# Mutating a nanobody against a ribonuclease P protein

The surface covered by this nanobody was a patch of exposed strands with hydrophobic side chains at its centre, bordered by helices and loops rich in lysine and arginine. It belonged to the ribonuclease P protein component from Candidatus Woesebacteria. All structures and outcomes here were computed rather than measured, so they are plausible but unconfirmed.

Target sequence: MALSFAHKIETPFGIEKVKKEGKIYQSENFGVAVLKRSDSGVSKFAVVVSNKISKLAVNRNRIKRAITDALRINLKKAPEGYDLVFLTKRSILIKTTEEVVKEVKSFLEKTSFNNNFK

Starting nanobody: QVQLQESGGGSVQAGGSLKLSCAASGRTSSIKSMGWFRQAPGQDREFVATIAGEVFTDYADSVKGRFTISRDNAKNTGYLQMNSLKPEDTAVYYCAAIDVFGFYDEDEYDYWGQGTQVTVSS

Here is the predicted structure of the unmutated complex.
Amino acid sequence: MALSFAHKIETPFGIEKVKKEGKIYQSENFGVAVLKRSDSGVSKFAVVVSNKISKLAVNRNRIKRAITDALRINLKKAPEGYDLVFLTKRSILIKTTEEVVKEVKSFLEKTSFNNNFK
Amino acid sequence: QVQLQESGGGSVQAGGSLKLSCAASGRTSSIKSMGWFRQAPGQDREFVATIAGEVFTDYADSVKGRFTISRDNAKNTGYLQMNSLKPEDTAVYYCAAIDVFGFYDEDEYDYWGQGTQVTVSS
């Protein structure tokens, strides 16, 4: 099941704002730009996979789906009131879906553990 | 605006090392990402390395393990340490910067240096 519309950053302007005003956090195979919103609604996500990582759309779509599925499964671990843009590294290409899901879960647990995004 | 000036280019033998510098001036506090790109004669400009914020780095496959990107915020300077150089690394190297997190596409970068030549002989 794909990530719901309510949890998606809807516009390129919204994604650009996070990339400009947010703070970046690093994981092994991706970075996450994070911007706190003024409301306390559900967090919203976007996943960016550059053409420079792979020219093949099938590869980029597999990665995007792996991250969005991981986010959907682990929504309860995500803090509320944030916009998050996942920016993938080249190394993610050789990772299995299971490895990507585990890494996203770990990232969300680490960030929500201390409530550091308040 | 932001101005970028590369330095440290030159000629070396294969297996050698060079360290490129990219001095930034102007409104440098707005820089979120810095990158290095290169262009060999007759080729398109290609991504080499990027640093976003202070912690996020990534590299082209052809240079991974040999090149290290870094930045010194106090000096407003980015660096590219190039080790184990090969003749195929011969190119003009360009420093680039932008005020948002962006990485691999040259079209993402707004500010560019004039380039510095690196020549690696066998």

Numbering is sequential along each chain and follows no antibody scheme. The binder's CDR2 lay across the strands and reached target Lys89 and Arg90, while CDR3 stretched from target Lys19 to Lys52. This starting design was the first running best.

## Trial 1: Val55 and Phe101

The binder received proline in place of Val55 and valine in place of Phe101. In CDR2, the Val55 backbone had hydrogen-bonded to target Gln26. In CDR3, Phe101 had bonded through its backbone to target Lys19 and rested against Lys19, Lys23, Ile24 and Ala33.

The predicted effect was strongly negative, and no reliable binding pose emerged. Proline lacks a backbone NH and valine fills less space than phenylalanine, so either could have been responsible.

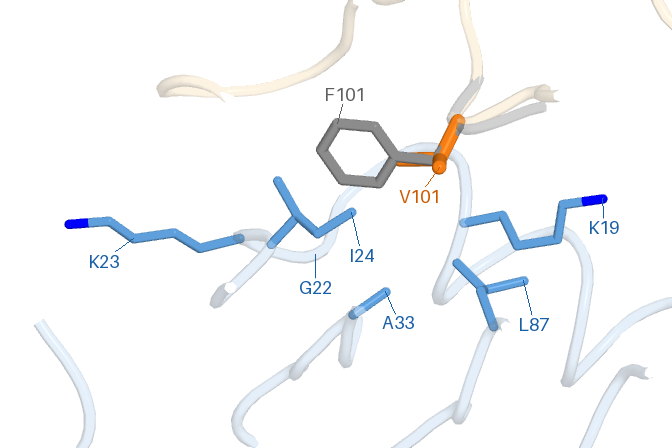
Valine (orange) in place of binder Phe101 (gray), with target residues including Lys19, Ile24 and Ala33 in blue. Only one of the repeated predictions is pictured each time, with dashes for its possible hydrogen bonds; some don't hold up in repeat predictions, and the text doesn't count them.

## Trial 2: Asp99

Glutamine went in place of Asp99, a CDR3 residue that had formed a salt bridge with target Lys20. Predicted binding was essentially unchanged, and the mutation was not kept.

Gln99 hardly reached Lys20, but binder Lys32 gained hydrogen bonds to the target backbone at Lys20 and Gly22, plus contact with Ile24. These may have offset the lost charge pair.

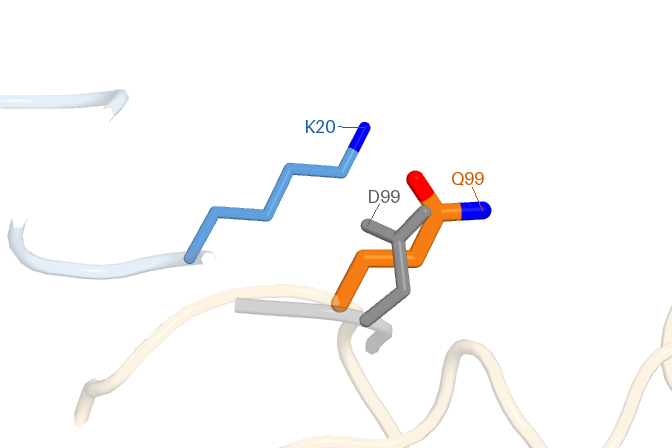
Glutamine in place of binder Asp99, beside target Lys20.

## Trial 3: Phe56 and Phe103

This trial put aspartate in place of Phe56 in CDR2 and leucine in place of Phe103 in CDR3. Both rings had touched target Ile24, with the first also covering Gly31 and Lys89 and the second Leu87.

The variant was predicted to bind far more weakly and could not be placed with confidence. Stripping aromatic surface from a hydrophobic patch was a likely cause, though the two mutations were not separated.

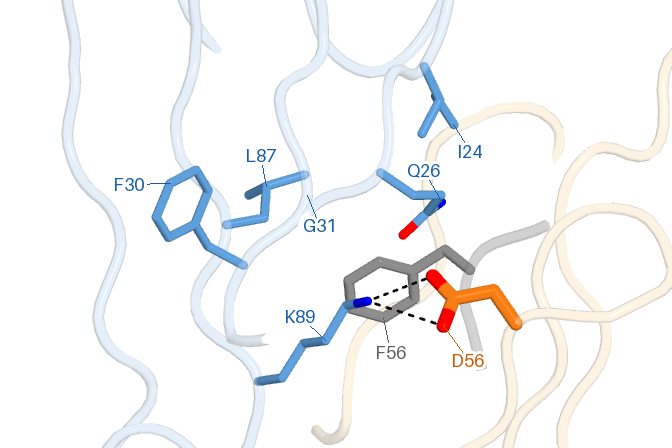
Aspartate in place of binder Phe56, near target Ile24, Gly31 and Lys89.

## Trial 4: Asp58

Asparagine was tried in place of Asp58 in CDR2, which had lain against target Lys89 and Arg90 and hydrogen-bonded to the Arg90 backbone. The predicted effect was negative.

Asn58 retained only the Lys89 contact, although binder Phe56 picked up target Leu87. Since asparagine is nearly the same size as aspartate, the negative charge probably mattered beside these basic residues.

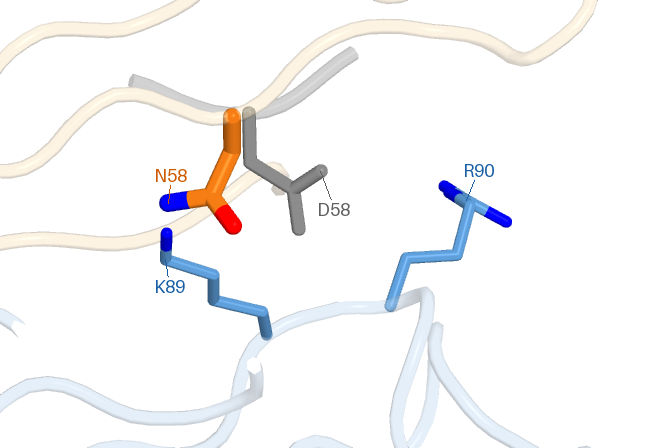
Asparagine in place of binder Asp58, with target Lys89 and Arg90.

## Trial 5: Asp58 and Phe103

Glycine in place of Asp58 was paired with histidine in place of Phe103. The aspartate had contacted target Lys89 and Arg90, and the phenylalanine Ile24 and Leu87.

Much weaker binding was predicted, with no dependable pose. Losing the aspartate may have contributed, as in trial 4, but the histidine's share was unknown.

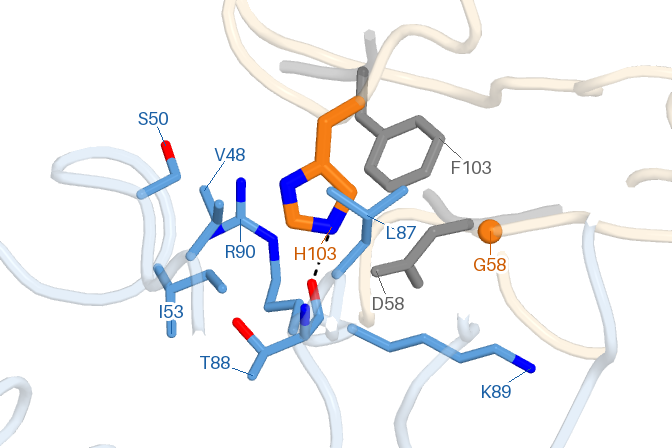
Glycine in place of binder Asp58 and histidine in place of Phe103, near target Leu87, Lys89 and Arg90.

## Trial 6: Val55

The only mutation was glycine in place of Val55, whose backbone had bonded to target Gln26. Its predicted effect was large and negative, leaving the binding geometry uncertain.

Glycine can make the same backbone bond, so that contact did not explain the result. Perhaps the branched valine helped hold CDR2 in shape.

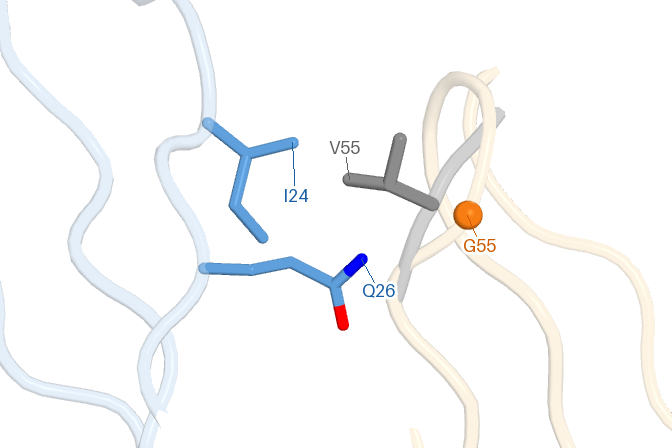
Glycine in place of binder Val55, beside target Ile24 and Gln26.

## Trial 7: Lys32 and Phe103

Arginine went in place of Lys32 in CDR1, along with histidine in place of Phe103. The lysine had only grazed target Lys20 and Gly22, while the phenylalanine had covered Ile24 and Leu87. The pair was predicted to bind more tightly and became the running best.

Arg32 hydrogen-bonded to the target backbone at Lys19, Lys20 and Gly22 and leaned on Lys20 and Ile24. His103 bonded to target Lys19, and the backbone of binder Thr57 to target Lys89, although binder Asp61 lost its salt bridge with target Arg90. Arginine's branched donor group suits the exposed carbonyls at a helix end, which plausibly helped, but neither mutation was tested alone.

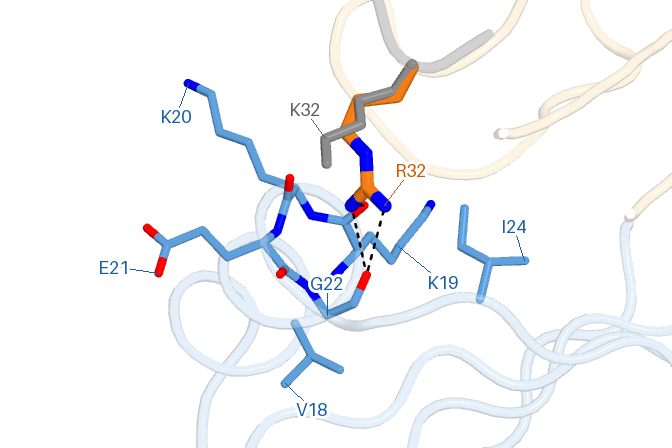
Arginine in place of binder Lys32, with target Lys19, Lys20, Gly22 and Ile24.

## Trial 8: Asp99 and Phe101

CDR3 received asparagine in place of Asp99 and valine in place of Phe101. The aspartate had paired with target Lys20, and the ring had touched target Lys19, Ile24, Gly31, Val32, Ala33 and Leu87. Against the new running best, the predicted effect was negative.

Asn99 scarcely met Lys20. Val101 kept the backbone bond to target Lys19 but no longer reached Gly31, Val32 or Ala33. Shallower packing, the lost charge pair or both could have accounted for the decline.

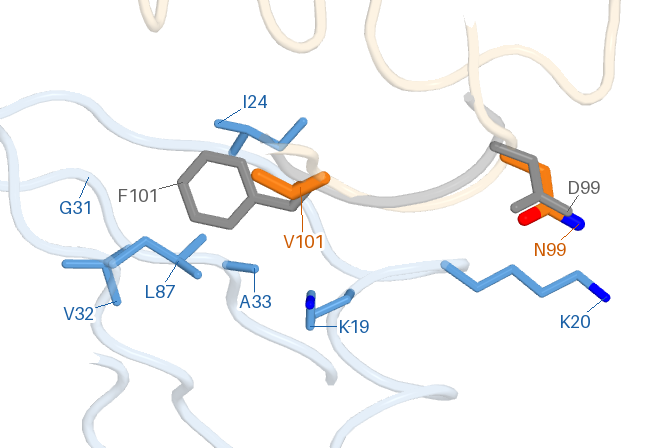
Asparagine in place of binder Asp99 and valine in place of Phe101, near target Lys19, Lys20, Ile24 and Leu87.

## Trial 9: Asp58 and Gly102

Tryptophan in place of Asp58 came with phenylalanine in place of Gly102. The aspartate had sat against target Lys89 and Arg90, and the CDR3 glycine had just brushed Leu87.

This variant was predicted to bind much more weakly and had no trustworthy pose. Two bulky rings may have crowded the interface, and a negative charge had also been removed.

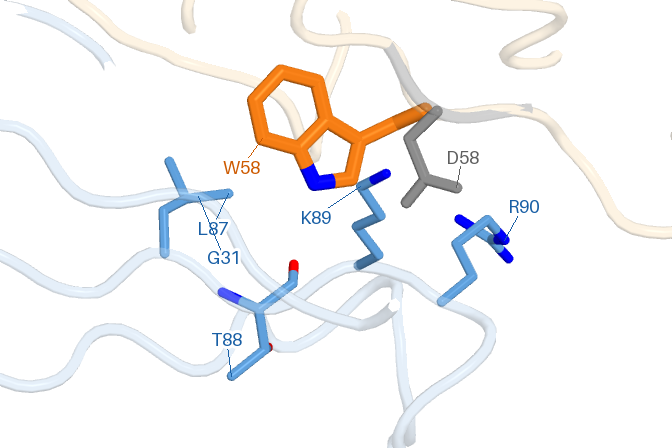
Tryptophan in place of binder Asp58, overlaid on the earlier pose near target Leu87, Lys89 and Arg90.

## Trial 10: Val55 and Asp105

The mutations were histidine in place of Val55 and glutamine in place of Asp105. The valine had touched target Ile24 and bonded to Gln26, while the CDR3 aspartate had rested on Lys52.

A strongly negative effect was predicted. With no credible pose to inspect, a disturbed CDR2 and the loss of an acid beside Lys52 both remained possible reasons.

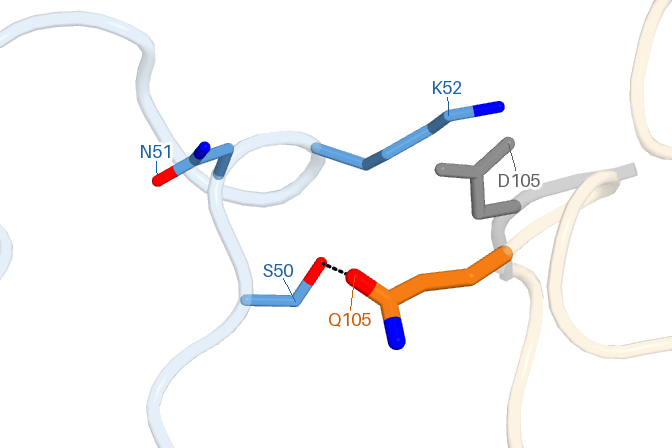
Glutamine in place of binder Asp105, with target Ser50, Asn51 and Lys52.

## Trial 11: Asp99

Leucine was put in place of Asp99, the salt-bridge partner of target Lys20. The design was predicted to bind more weakly.

Leu99 made little contact with Lys20, and a new contact between binder Arg32 and target Glu21 apparently did not compensate. A hydrophobic side chain probably suited this polar spot less well than aspartate or glutamine.

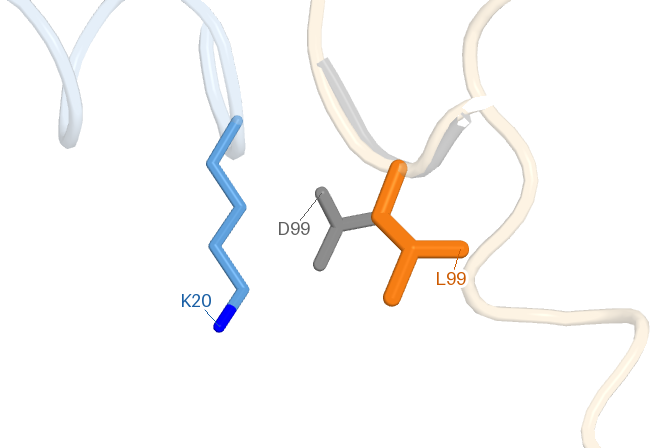
Leucine in place of binder Asp99, beside target Lys20.

## Trial 12: Val100

Serine went in place of Val100, a CDR3 residue that had nestled against target Lys19 and Lys20. The predicted effect was positive, so Ser100 joined Arg32 and His103 in the running best.

The serine hydrogen-bonded to target Glu16, and binder His103 gained a bond to the backbone of target Thr88, while binder Asp58 lost its bond to Arg90. A small hydroxyl probably matched this charged helix face better than valine's methyl groups.

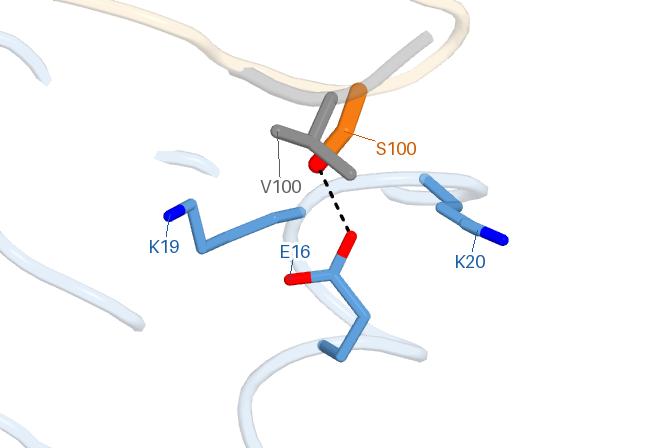
Serine in place of binder Val100, with target Glu16, Lys19 and Lys20.

## Trial 13: Asp99

Leucine in place of Asp99 was tried with Ser100 now next door, where the aspartate had still paired with target Lys20. Weaker binding was again predicted.

The leucine only skimmed Lys20, and binder Val55 lost contact with target Tyr25. The repeat suggested that the penalty did not depend on the neighbouring residue.

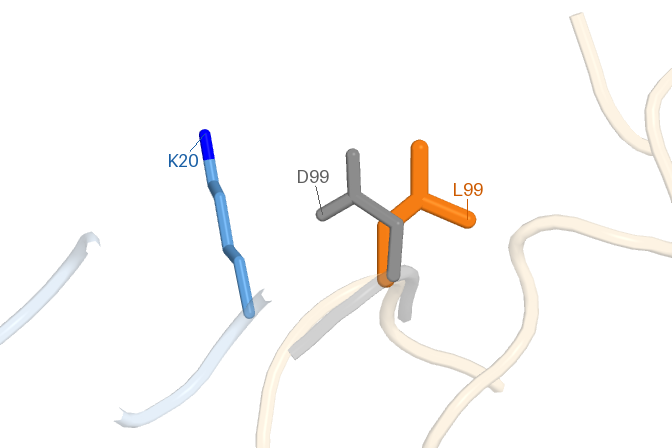
Leucine in place of binder Asp99, shown with target Lys20.

## Trial 14: Ser100

Aspartate was introduced in place of Ser100, which had hydrogen-bonded to target Glu16. The predicted effect was sharply negative, and the binder found no convincing position.

The likeliest reason was repulsion, since a hydrogen-bond donor facing a glutamate had become another negative charge.

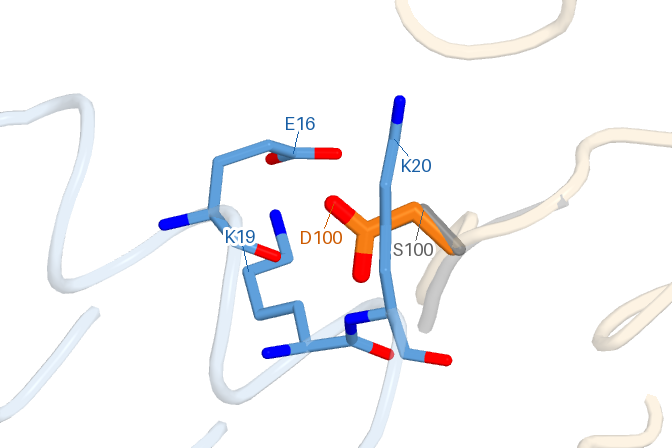
Aspartate in place of binder Ser100, overlaid on the earlier pose near target Glu16, Lys19 and Lys20.

## Trial 15: Phe101

This trial put asparagine in place of Phe101, whose contacts had included target Ile24, Gly31, Val32, Ala33 and Leu87. The variant was predicted to bind far more weakly.

Asn101 kept the backbone bond to target Lys19 and added hydrogen bonds to the Lys19 and Gly22 backbones, but its packing shrank to Lys19 and Ile24. Binder Arg32 also lost contacts. The extra polar bonds seemingly could not replace a ring covering hydrophobic surface.

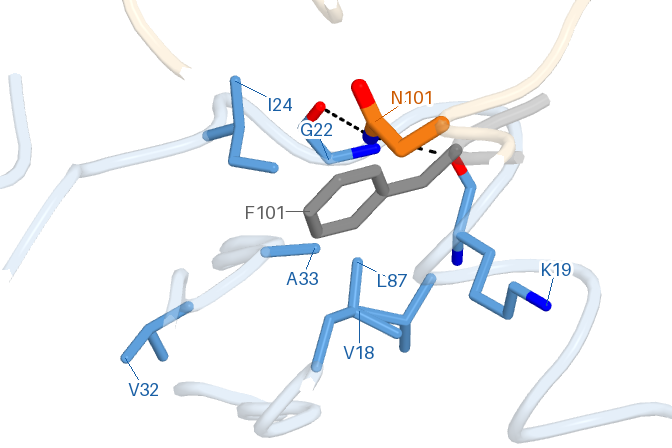
Asparagine in place of binder Phe101, among target Lys19, Gly22, Ile24, Ala33 and Leu87.

## Trial 16: Ile98

Glycine went in place of Ile98, a CDR3 residue with no lasting target contact. Tighter binding was predicted, and this became the running best.

Gly98 made no steady contact either. Elsewhere, binder His103 met target Lys89, Asp105 hydrogen-bonded to target Ser50, and Glu108 formed a salt bridge with target Lys19. In exchange, binder Asp99 lost its bridge to Lys20, Phe101 its contact with Ala33, and His103 its bond to Thr88. The benefit was presumably indirect, with glycine letting the loop settle differently.

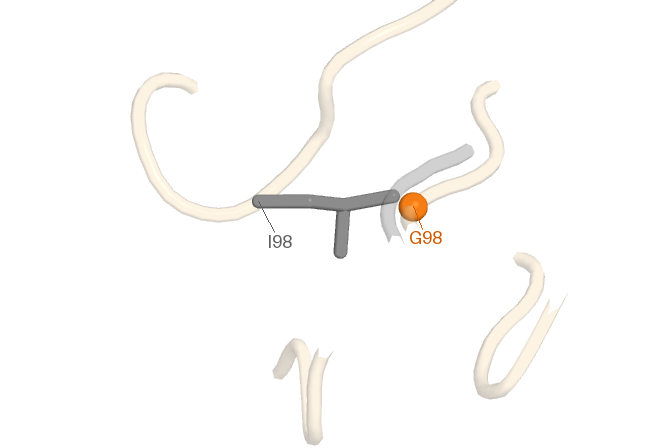
Glycine in place of binder Ile98, with no target residue near enough to draw.

## What this target wants from a binder

The overall best design carried Arg32, Gly98, Ser100 and His103. It was predicted to bind far more tightly than the start, with a confidently modelled interface.

Final nanobody: QVQLQESGGGSVQAGGSLKLSCAASGRTSSIRSMGWFRQAPGQDREFVATIAGEVFTDYADSVKGRFTISRDNAKNTGYLQMNSLKPEDTAVYYCAAGDSFGHYDEDEYDYWGQGTQVTVSS

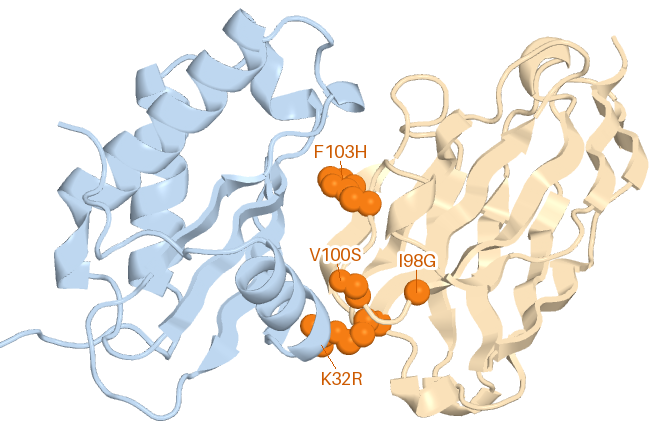
The final complex, with the target pale blue, the binder pale orange and the side chains that differ from the start as orange spheres.

At the hydrophobic centre, around target Ile24 and Leu87, the predictions favored the large ring of binder Phe101. At the neighbouring helix they favored hydrogen-bond donors: Ser100 facing target Glu16, and Arg32, which arrived together with His103, facing the target backbone. Binder position 98 did better with glycine than isoleucine, and position 99 appeared to prefer a polar residue, although its salt bridge was dispensable.

In CDR2, the predictions favored keeping Val55 beside target Gln26 and the acidic Asp58 beside target Lys89. Binder Phe56 and Tyr104 supplied further packing, while Asp61, Asp105 and Glu108 paired with target Arg90, Lys52 and Lys19, respectively, but none of these was mutated alone.

The binder mutations to avoid, by these predictions, were glycine at 55, asparagine at 58 or 101, leucine at 99 and aspartate at 100. Even on such a basic surface, an acid seemed useful only where its immediate partner was positive.